The surface this antibody covered, on an ATPase from Pseudomonas, consisted of a long loop, parts of two helices and a small piece of a strand. Acidic side chains lay there among aliphatic and aromatic ones. Every structure and binding effect described here was predicted by computation, not measured.

Target sequence: MRNFTVQYLFNGELRSHLFELKQEQLPVHEAALHLLELHFGDAENGLIMPPADASPEEIVQQAEVVGLTQIKVLD

Starting antibody Fv: VH: EVQLVESGAEVKKPGASVKVSCKASGYTFTKFVMHWVRQAPGQRLEWMGWIIPSEGVTKYSQKFQDRVTITRDTSASTAYMELSSLRSEDTAIYYCARPGPYDRSIRSSHRLAALQYWGQGTLVTVSS VL: QSALTQPASVSGSPGQSITISCTGTSSNIGGKGAVSWFQQHPGKAPKLMLYDFSKRPSGVSSRFSGSKSGNTASLTISGLQAEDEADYYCSSVDKNLNVVFGGGTKLTVL

The two are predicted to dock like this:
Amino acid sequence: MRNFTVQYLFNGELRSHLFELKQEQLPVHEAALHLLELHFGDAENGLIMPPADASPEEIVQQAEVVGLTQIKVLD
Amino acid sequence: EVQLVESGAEVKKPGASVKVSCKASGYTFTKFVMHWVRQAPGQRLEWMGWIIPSEGVTKYSQKFQDRVTITRDTSASTAYMELSSLRSEDTAIYYCARPGPYDRSIRSSHRLAALQYWGQGTLVTVSS
Amino acid sequence: QSALTQPASVSGSPGQSITISCTGTSSNIGGKGAVSWFQQHPGKAPKLMLYDFSKRPSGVSSRFSGSKSGNTASLTISGLQAEDEADYYCSSVDKNLNVVFGGGTKLTVL
Repeated sequence: MRNFTVQYLFNGELRSHLFELKQEQLPVHEAALHLLELHFGDAENGLIMPPADASPEEIVQQAEVVGLTQIKVLD
Repeated sequence: EVQLVESGAEVKKPGASVKVSCKASGYTFTKFVMHWVRQAPGQRLEWMGWIIPSEGVTKYSQKFQDRVTITRDTSASTAYMELSSLRSEDTAIYYCARPGPYDRSIRSSHRLAALQYWGQGTLVTVSS
Repeated sequence: QSALTQPASVSGSPGQSITISCTGTSSNIGGKGAVSWFQQHPGKAPKLMLYDFSKRPSGVSSRFSGSKSGNTASLTISGLQAEDEADYYCSSVDKNLNVVFGGGTKLTVL
């Protein structure tokens, strides 16, 4: 388990979240997916989640459409 | 039962604004995206935008983005669409619509436009 | 403003099958945007007939079926009946989560 601090804007407001994950590195598009799950991952609202075969660019793009921008993984 | 009940018909002059409401019942309002779609007489359906009620996040059609504002009141389970700077071409029926929760195991934005539930429509007439 | 391309009208006789096409681009149907189909009778709100190209909501007749090939989705109505006379719209979602509709198809049952 590794701790990753993700900094981002949500609707222009600075936010930070700590993810504890079983991996050595956290690419920005995976951080975006975790943030989408965090904010919108309720099963009923799952219709705004990216498709399972979405590319890294598509994942980040969809996060930006719903207000998750300037995603940065610290450390 | 899921119901979407819209506000009554409106008659407006060019240059005015209109605000249509959509009261939701029979489900948890904050758990589903709400869309606004309009249809001028004899014309095609036009998507105007959507709102994620839990967060207030919106997406607007490029055609309407300068004139439309979509909001919600979560305590009243109500979505709103406001269209400003009205002109005669804005005469249309305005619908609110919600996607269906067809399968919890399939979570994908590609179904965002599978609009199962529709309001009864609100006629807005813009005339001088 | 983008729209999906549908034929303006189609017609058929009772008992026949008809097909309505809906053609988009690589950013919607050709990409990851699914297609939904709506039936609209005069004076009524649209009714969802198919979603995800071919899936029927509860209560929709199996006479309504759908398919996709490349950038084109198709709605097929078999065993055509008088009540099928209506306007039909397709919709999809593009890569930016915009919803796009087709221009509509008037189905006449002769």

Antibody residues are marked HC (heavy chain) or LC (light chain), and unmarked residues belong to the target. Numbering runs sequentially along each chain rather than by an antibody scheme. Each design was built on the best design so far and compared with it.

The first mutation, LC p.Lys95Asn, replaced a CDR-L3 lysine that only grazed Gln61. Predicted affinity was essentially unchanged, and the starting design was retained. The asparagine formed a backbone hydrogen bond with Gln61, which apparently added little.

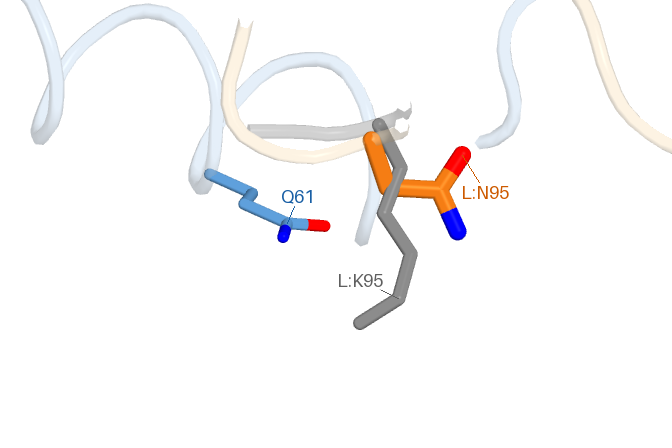
LC p.Lys95Asn beside Gln61, with the old side chain in gray, the new one in orange and the target in blue. The close-ups each come from a single predicted structure, whose polar contacts are dashed; the description keeps to bonds found in a majority of the models.

In HC p.Glu55Leu + HC p.Pro101Asn + LC p.Lys32Asn, the glutamate had rested against Phe10 and Phe40, and the proline had no stable contact. The lysine had lain along Pro51, Asp53 and Glu58, forming a salt bridge with Glu58. The predicted effect was strongly negative. No reliable binding pose emerged, so the loss of that salt bridge was only one possible cause.

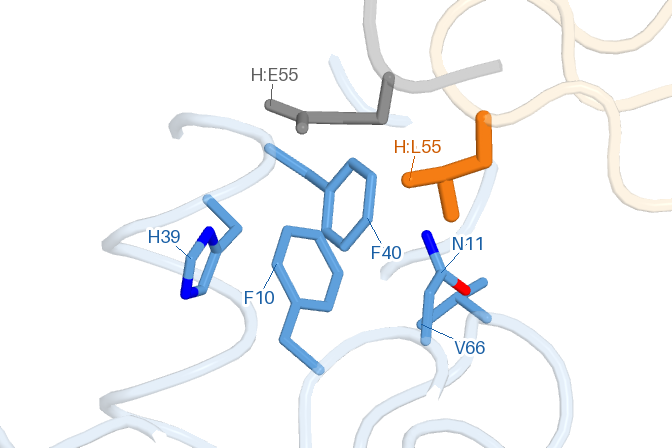
HC p.Glu55Leu with Phe10, Phe40 and Val66.

HC p.Phe32Tyr + LC p.Lys95Asn + LC p.Asn96Leu altered a phenylalanine lying against Glu44, the lysine near Gln61 and an asparagine hydrogen-bonded to Gln61. Predicted affinity increased, and all three mutations were carried forward. HC Tyr32 kept the contact with Glu44 and added a hydrogen bond, as its hydroxyl group allows. LC Leu96 leaned on Gln61, which LC Asn95 scarcely reached. Since that asparagine had been neutral alone, the gain probably came from one or both of the other mutations.

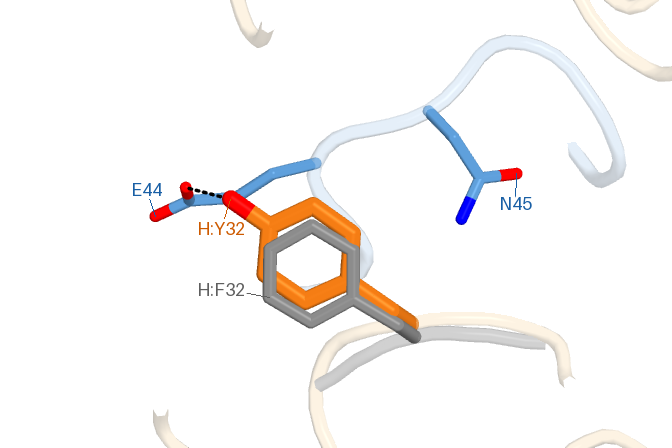
HC p.Phe32Tyr with Glu44 and Asn45.

HC p.Arg107Gly + LC p.Lys32Tyr exchanged two basic residues. The arginine had paired with Glu37, hydrogen-bonded to the Gly41 backbone and touched Met49, while the lysine had paired with Glu58. This design was inferior by the score. The glycine merely brushed Met49 to Pro51, and the tyrosine met Glu58 with a neutral hydrogen bond. Giving up two salt bridges on an acidic surface plausibly outweighed a new bond from HC Ser109 to the Met49 backbone.

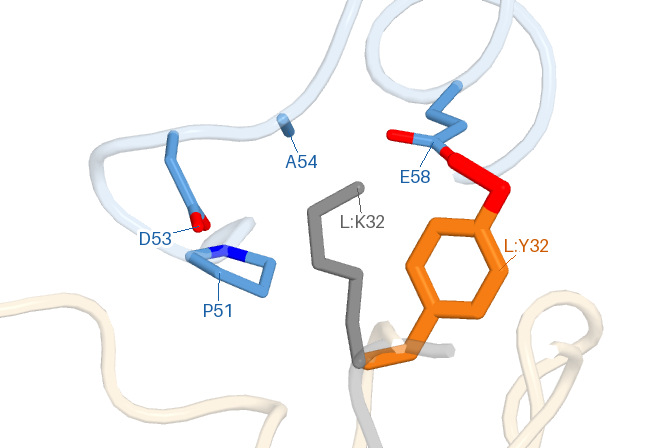
LC p.Lys32Tyr with Pro51, Asp53 and Glu58.

The same arginine changed in HC p.Trp50Met + HC p.Arg107Thr + HC p.Ser109Ile, along with a tryptophan that covered Val65 and a serine hydrogen-bonded to Gln62 and the Met49 backbone. Predicted affinity decreased sharply. The antibody could not be placed with confidence. A ring, a charge and a hydroxyl had gone at once, and their separate costs remained unknown.

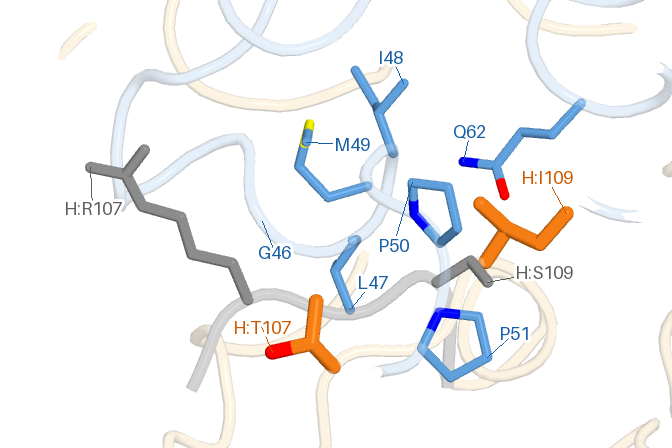
HC p.Arg107Thr + HC p.Ser109Ile with Gly46 to Pro51 and Gln62.

HC p.Val33Tyr + HC p.Ile52His put rings in place of a valine at the fringe of Asn45 and an isoleucine seated on Phe40 and Ile48. By the score, the result was far inferior. The tyrosine reached Asn45 and Ile48, and LC Leu97 also met Ile48. The histidine kept Phe40 and hydrogen-bonded to Asn45 but let go of Ile48. A polar ring may have suited this hydrophobic patch poorly, or the tyrosine may have crowded it.

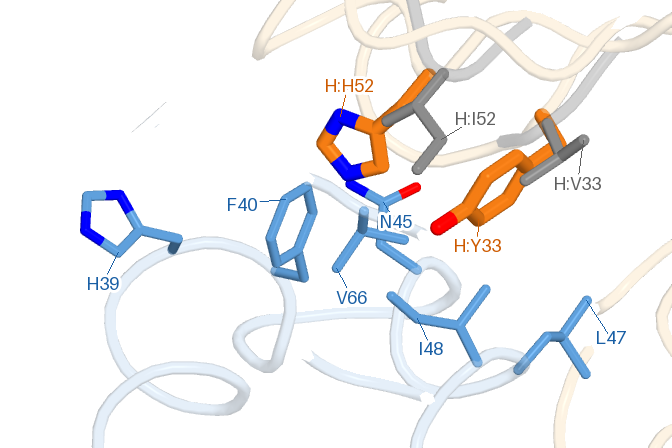
HC p.Val33Tyr + HC p.Ile52His with Phe40, Asn45 and Ile48.

LC p.Lys32Arg changed only the CDR-L1 residue that touched Pro51 and Asp53 and paired with Glu58. The predicted effect was positive, and this became the best design so far. The arginine formed salt bridges with both Asp53 and Glu58 and hydrogen-bonded to the Asp53 backbone. Its broad guanidinium group probably spanned two acids where the lysine's single amine had served one. Elsewhere, HC Arg107 gained a backbone bond with Ala52, and LC Leu96 reached Val65.

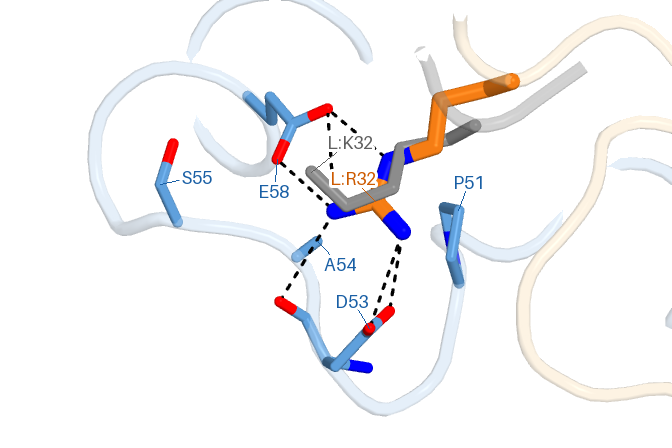
LC p.Lys32Arg with Pro51, Asp53 and Glu58.

In CDR-H3, HC p.Tyr102Arg + HC p.Leu112His replaced two residues that lay on Leu47, the tyrosine also covering Gly46. The design proved superior by the score, and both mutations were kept. HC Arg102 ran along Glu44 to Gly46 and hydrogen-bonded to the backbones of Gly41 and Glu44, whereas HC His112 had little contact. Neighbours shifted too: HC Val33 gained Asn45 and Ile48, HC Pro99 left Leu47, and the backbone bond of HC Lys31 moved from Asn45 to Glu44. A positive hydrogen-bond donor would suit this acidic loop, although neither mutation was tried alone.

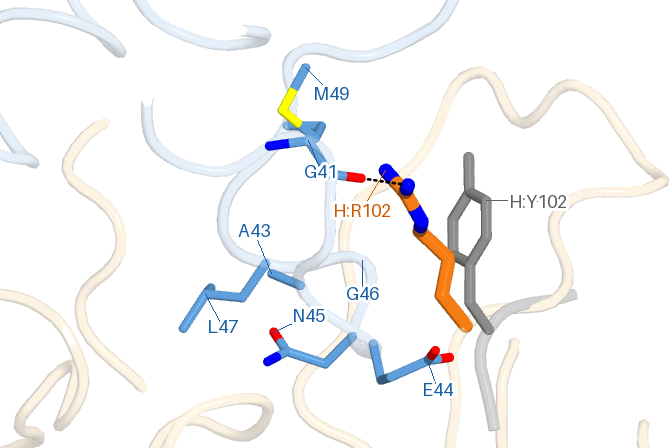
HC p.Tyr102Arg with Gly41 and Ala43 to Leu47.

With LC p.Arg32Ile, a hydrophobic side chain took the place of the one bridging Asp53 and Glu58. A large decrease in predicted affinity followed. The isoleucine held no lasting contact, and HC Arg102 and HC Arg104 lost backbone bonds to Gly41 and Asp42, respectively. Short and uncharged, it could not pair with either acid, and the wider losses suggested that this pairing had helped position the whole antibody.

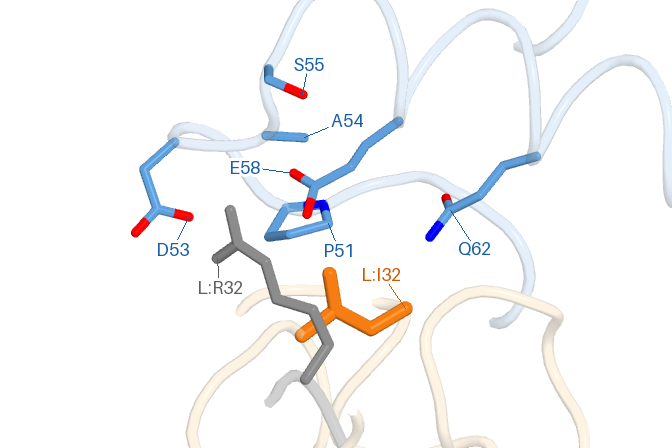
LC p.Arg32Ile with Pro51, Asp53 and Glu58.

HC p.Ser105Arg + HC p.His110Ser + LC p.Arg32Lys involved a serine with no regular partner, a histidine just reaching Pro51, and the same bridging arginine. Predicted affinity decreased. HC Arg105 found no partner, HC Ser110 stayed peripheral, and LC Lys32 paired with Glu58 alone. The hydrogen bonds from HC Arg104 to the Ala43 backbone and from HC Arg111 to Gln62 also disappeared. Any of these losses could have contributed.

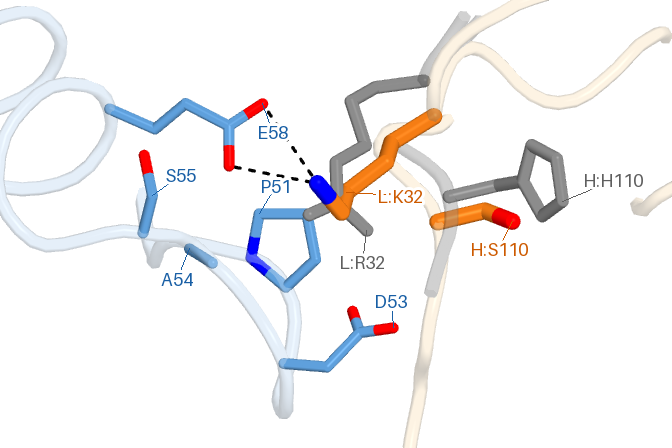
LC p.Arg32Lys + HC p.His110Ser with Pro51, Asp53 and Glu58.

Before HC p.Ser109Arg + HC p.His112Thr + LC p.Leu96Lys, the serine had skimmed Pro51 and Asp53, the histidine had skimmed Gly46 and Leu47, and the leucine had rested on Gln61. The predicted effect was negative. Even so, the arginine formed a salt bridge with Asp53, and the threonine made a backbone bond with Gly46. The lysine left Gln61 and hardly touched Val65. That lost packing may have mattered, but the contacts gave no clear explanation.

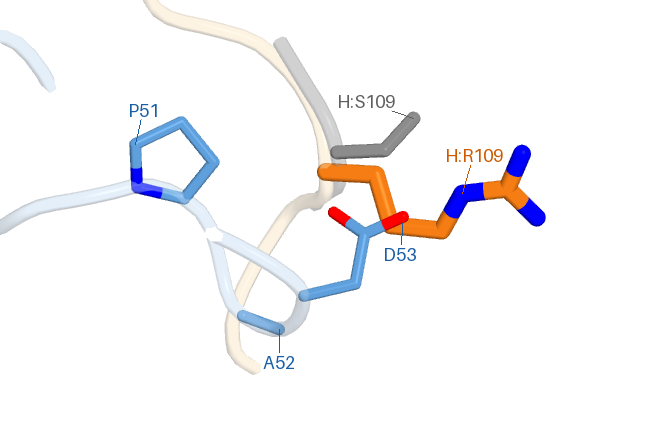
HC p.Ser109Arg with Pro51, Ala52 and Asp53.

HC p.Pro99Ile + LC p.Asn95Tyr + LC p.Leu96Asp changed a proline lying on Asn45 and the two light-chain residues beside Gln61. The design was markedly inferior by the score. The isoleucine contacted Glu44 instead, the tyrosine remained marginal, and the aspartate hydrogen-bonded to Gln61. HC Lys31, HC Val33 and HC Trp50 each lost a packing contact. Removing the proline may have reshaped CDR-H3, and the added negative charge may have been repelled by the acidic helix.

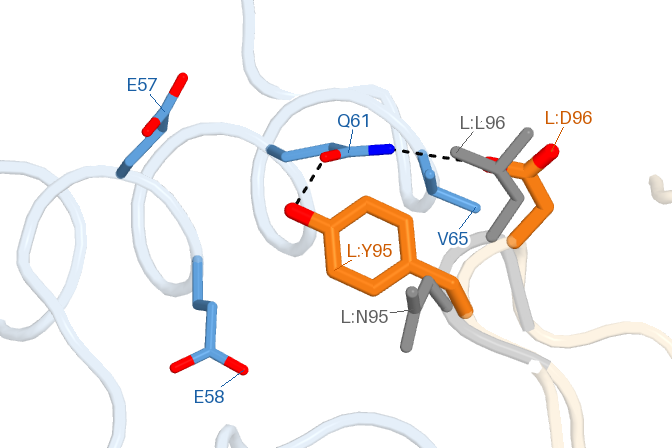
LC p.Asn95Tyr + LC p.Leu96Asp with Glu57, Glu58, Gln61 and Val65.

HC p.Ile52Leu substituted an isomer for the CDR-H2 residue nestled among Phe40, Ile48 and Val66. Predicted affinity went down. The leucine kept the first two but traded Val66 for Ala43. HC Trp50 shifted from Val65 to Ile48, and HC Arg102 lost its backbone bond with Glu44. With size and hydrophobicity conserved, the position of the branch seemed to govern the fit.

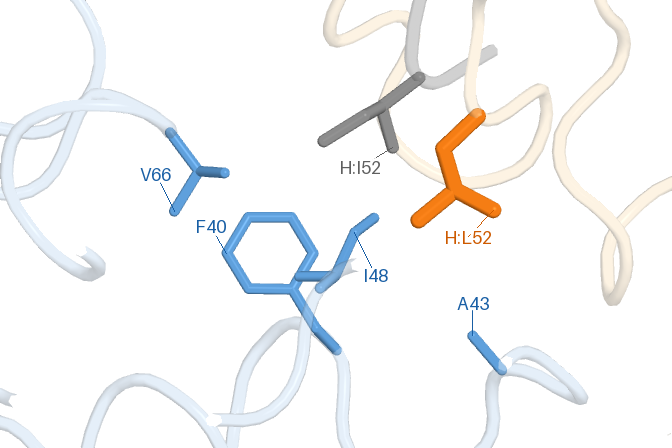
HC p.Ile52Leu with Phe40, Ala43, Ile48 and Val66.

HC p.Gly100Leu + LC p.Arg32Lys + LC p.Val99Ile altered a glycine at the edge of Glu44 and Asn45, the arginine paired with Asp53 and Glu58, and a valine with no persistent target contact. Predicted affinity increased, making this the best design so far. The leucine and isoleucine barely met the target, the latter at Leu47. The lysine kept only the Glu58 salt bridge, and HC Val57 lost Phe10. These contacts did not explain the gain. Because arginine had earlier outperformed lysine on its own, the two larger aliphatic residues may have helped indirectly, perhaps by supporting the antibody's loops.

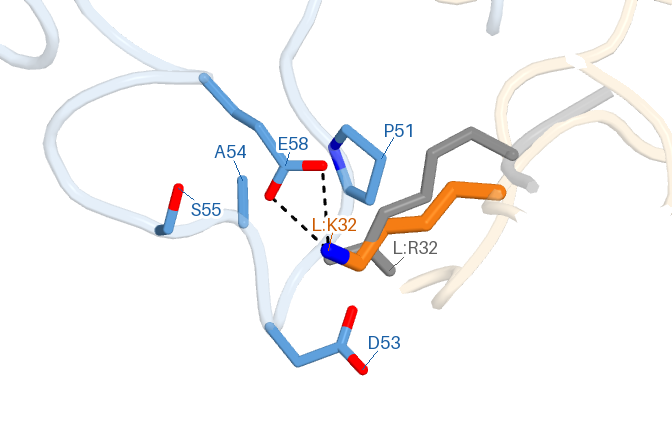
LC p.Arg32Lys with Pro51, Asp53 and Glu58.

In HC p.Trp50Pro + LC p.Leu96Asn, the outgoing tryptophan had covered Leu47 and Val65, and the leucine had covered Gln61. The predicted effect was negative and large. Neither replacement maintained contact with the target, and HC Arg102 lost its bonds to the Ala43 and Glu44 backbones. Proline offers much less surface than tryptophan and can distort a strand, making it the likelier cause, though the two mutations were not separated.

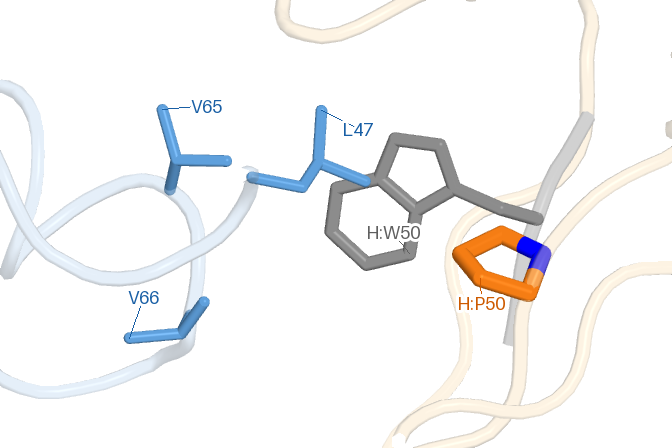
HC p.Trp50Pro with Leu47, Val65 and Val66.

HC p.Val57Ser placed a hydroxyl where a CDR-H2 valine had touched Val66. This design was much inferior by the score. The serine hydrogen-bonded to Asn11 and no longer lay against Val66. A polar bond that water could equally supply was probably a poor exchange for a hydrophobic contact.

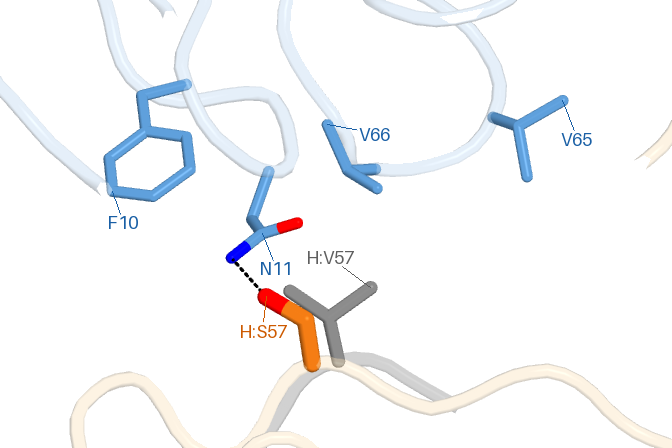
HC p.Val57Ser with Phe10, Asn11, Val65 and Val66.

LC p.Leu97Ile moved the branch of a CDR-L3 side chain that contacted Leu47, Gln62 and Val65. Predicted affinity decreased steeply. The isoleucine retained all three partners, while HC Trp50 lost Leu47 and HC Pro101 gained Glu44. The different shape may have disturbed the shared packing around Leu47, but these small changes did not account for the size of the drop.

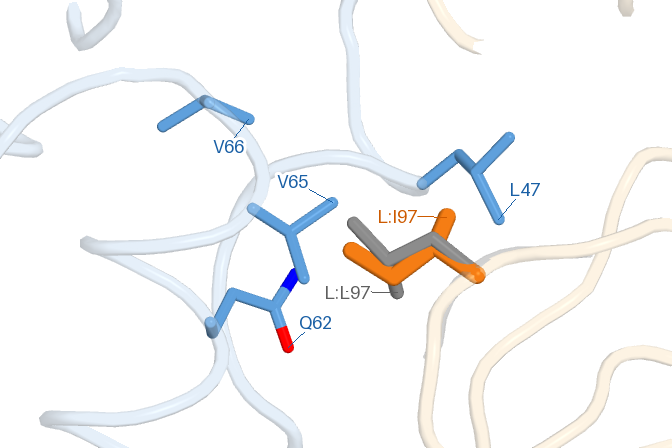
LC p.Leu97Ile with Leu47, Gln62, Val65 and Val66.

The best design overall carried HC p.Phe32Tyr + HC p.Gly100Leu + HC p.Tyr102Arg + HC p.Leu112His + LC p.Lys95Asn + LC p.Asn96Leu + LC p.Val99Ile, with LC Lys32 restored. Its predicted affinity was far above that of the starting design, and its interface was modelled with confidence.

Final sequence: VH: EVQLVESGAEVKKPGASVKVSCKASGYTFTKYVMHWVRQAPGQRLEWMGWIIPSEGVTKYSQKFQDRVTITRDTSASTAYMELSSLRSEDTAIYYCARPLPRDRSIRSSHRHAALQYWGQGTLVTVSS VL: QSALTQPASVSGSPGQSITISCTGTSSNIGGKGAVSWFQQHPGKAPKLMLYDFSKRPSGVSSRFSGSKSGNTASLTISGLQAEDEADYYCSSVDNLLNIVFGGGTKLTVL

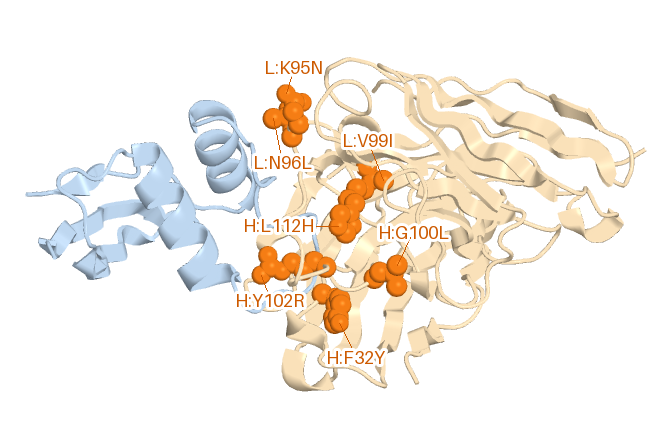
The final complex, with the target in pale blue, the antibody in pale orange and side chains that differ from the start as orange spheres.

The predictions favored a closely fitted hydrophobic centre flanked by positive charge. Phe40, Leu47, Ile48, Val65 and Val66 were best met by HC Trp50, HC Ile52, HC Val57 and LC Leu97. Shape counted as well as hydrophobicity, since swapping leucine and isoleucine was unfavorable at both positions tried. Nearby, the better designs had LC Leu96 on Gln61.

On one flank, the loop from Gly41 to Asn45 favored hydrogen-bond donors and basic side chains. HC Arg102 and HC Arg104 bonded to its backbone, the latter also pairing with Glu44, against which HC Lys31 and HC Tyr32 rested. On the other flank, Asp53 and Glu58 favored a long cationic residue at LC position 32. Arginine was preferred in the direct comparison, although lysine served in the best design, where HC Arg111 also paired with Glu58.

The predictions argued against removing that light-chain charge and against putting small or polar residues in the hydrophobic centre. An added hydrogen bond or salt bridge was no assurance of higher predicted affinity, especially where existing packing was lost with it.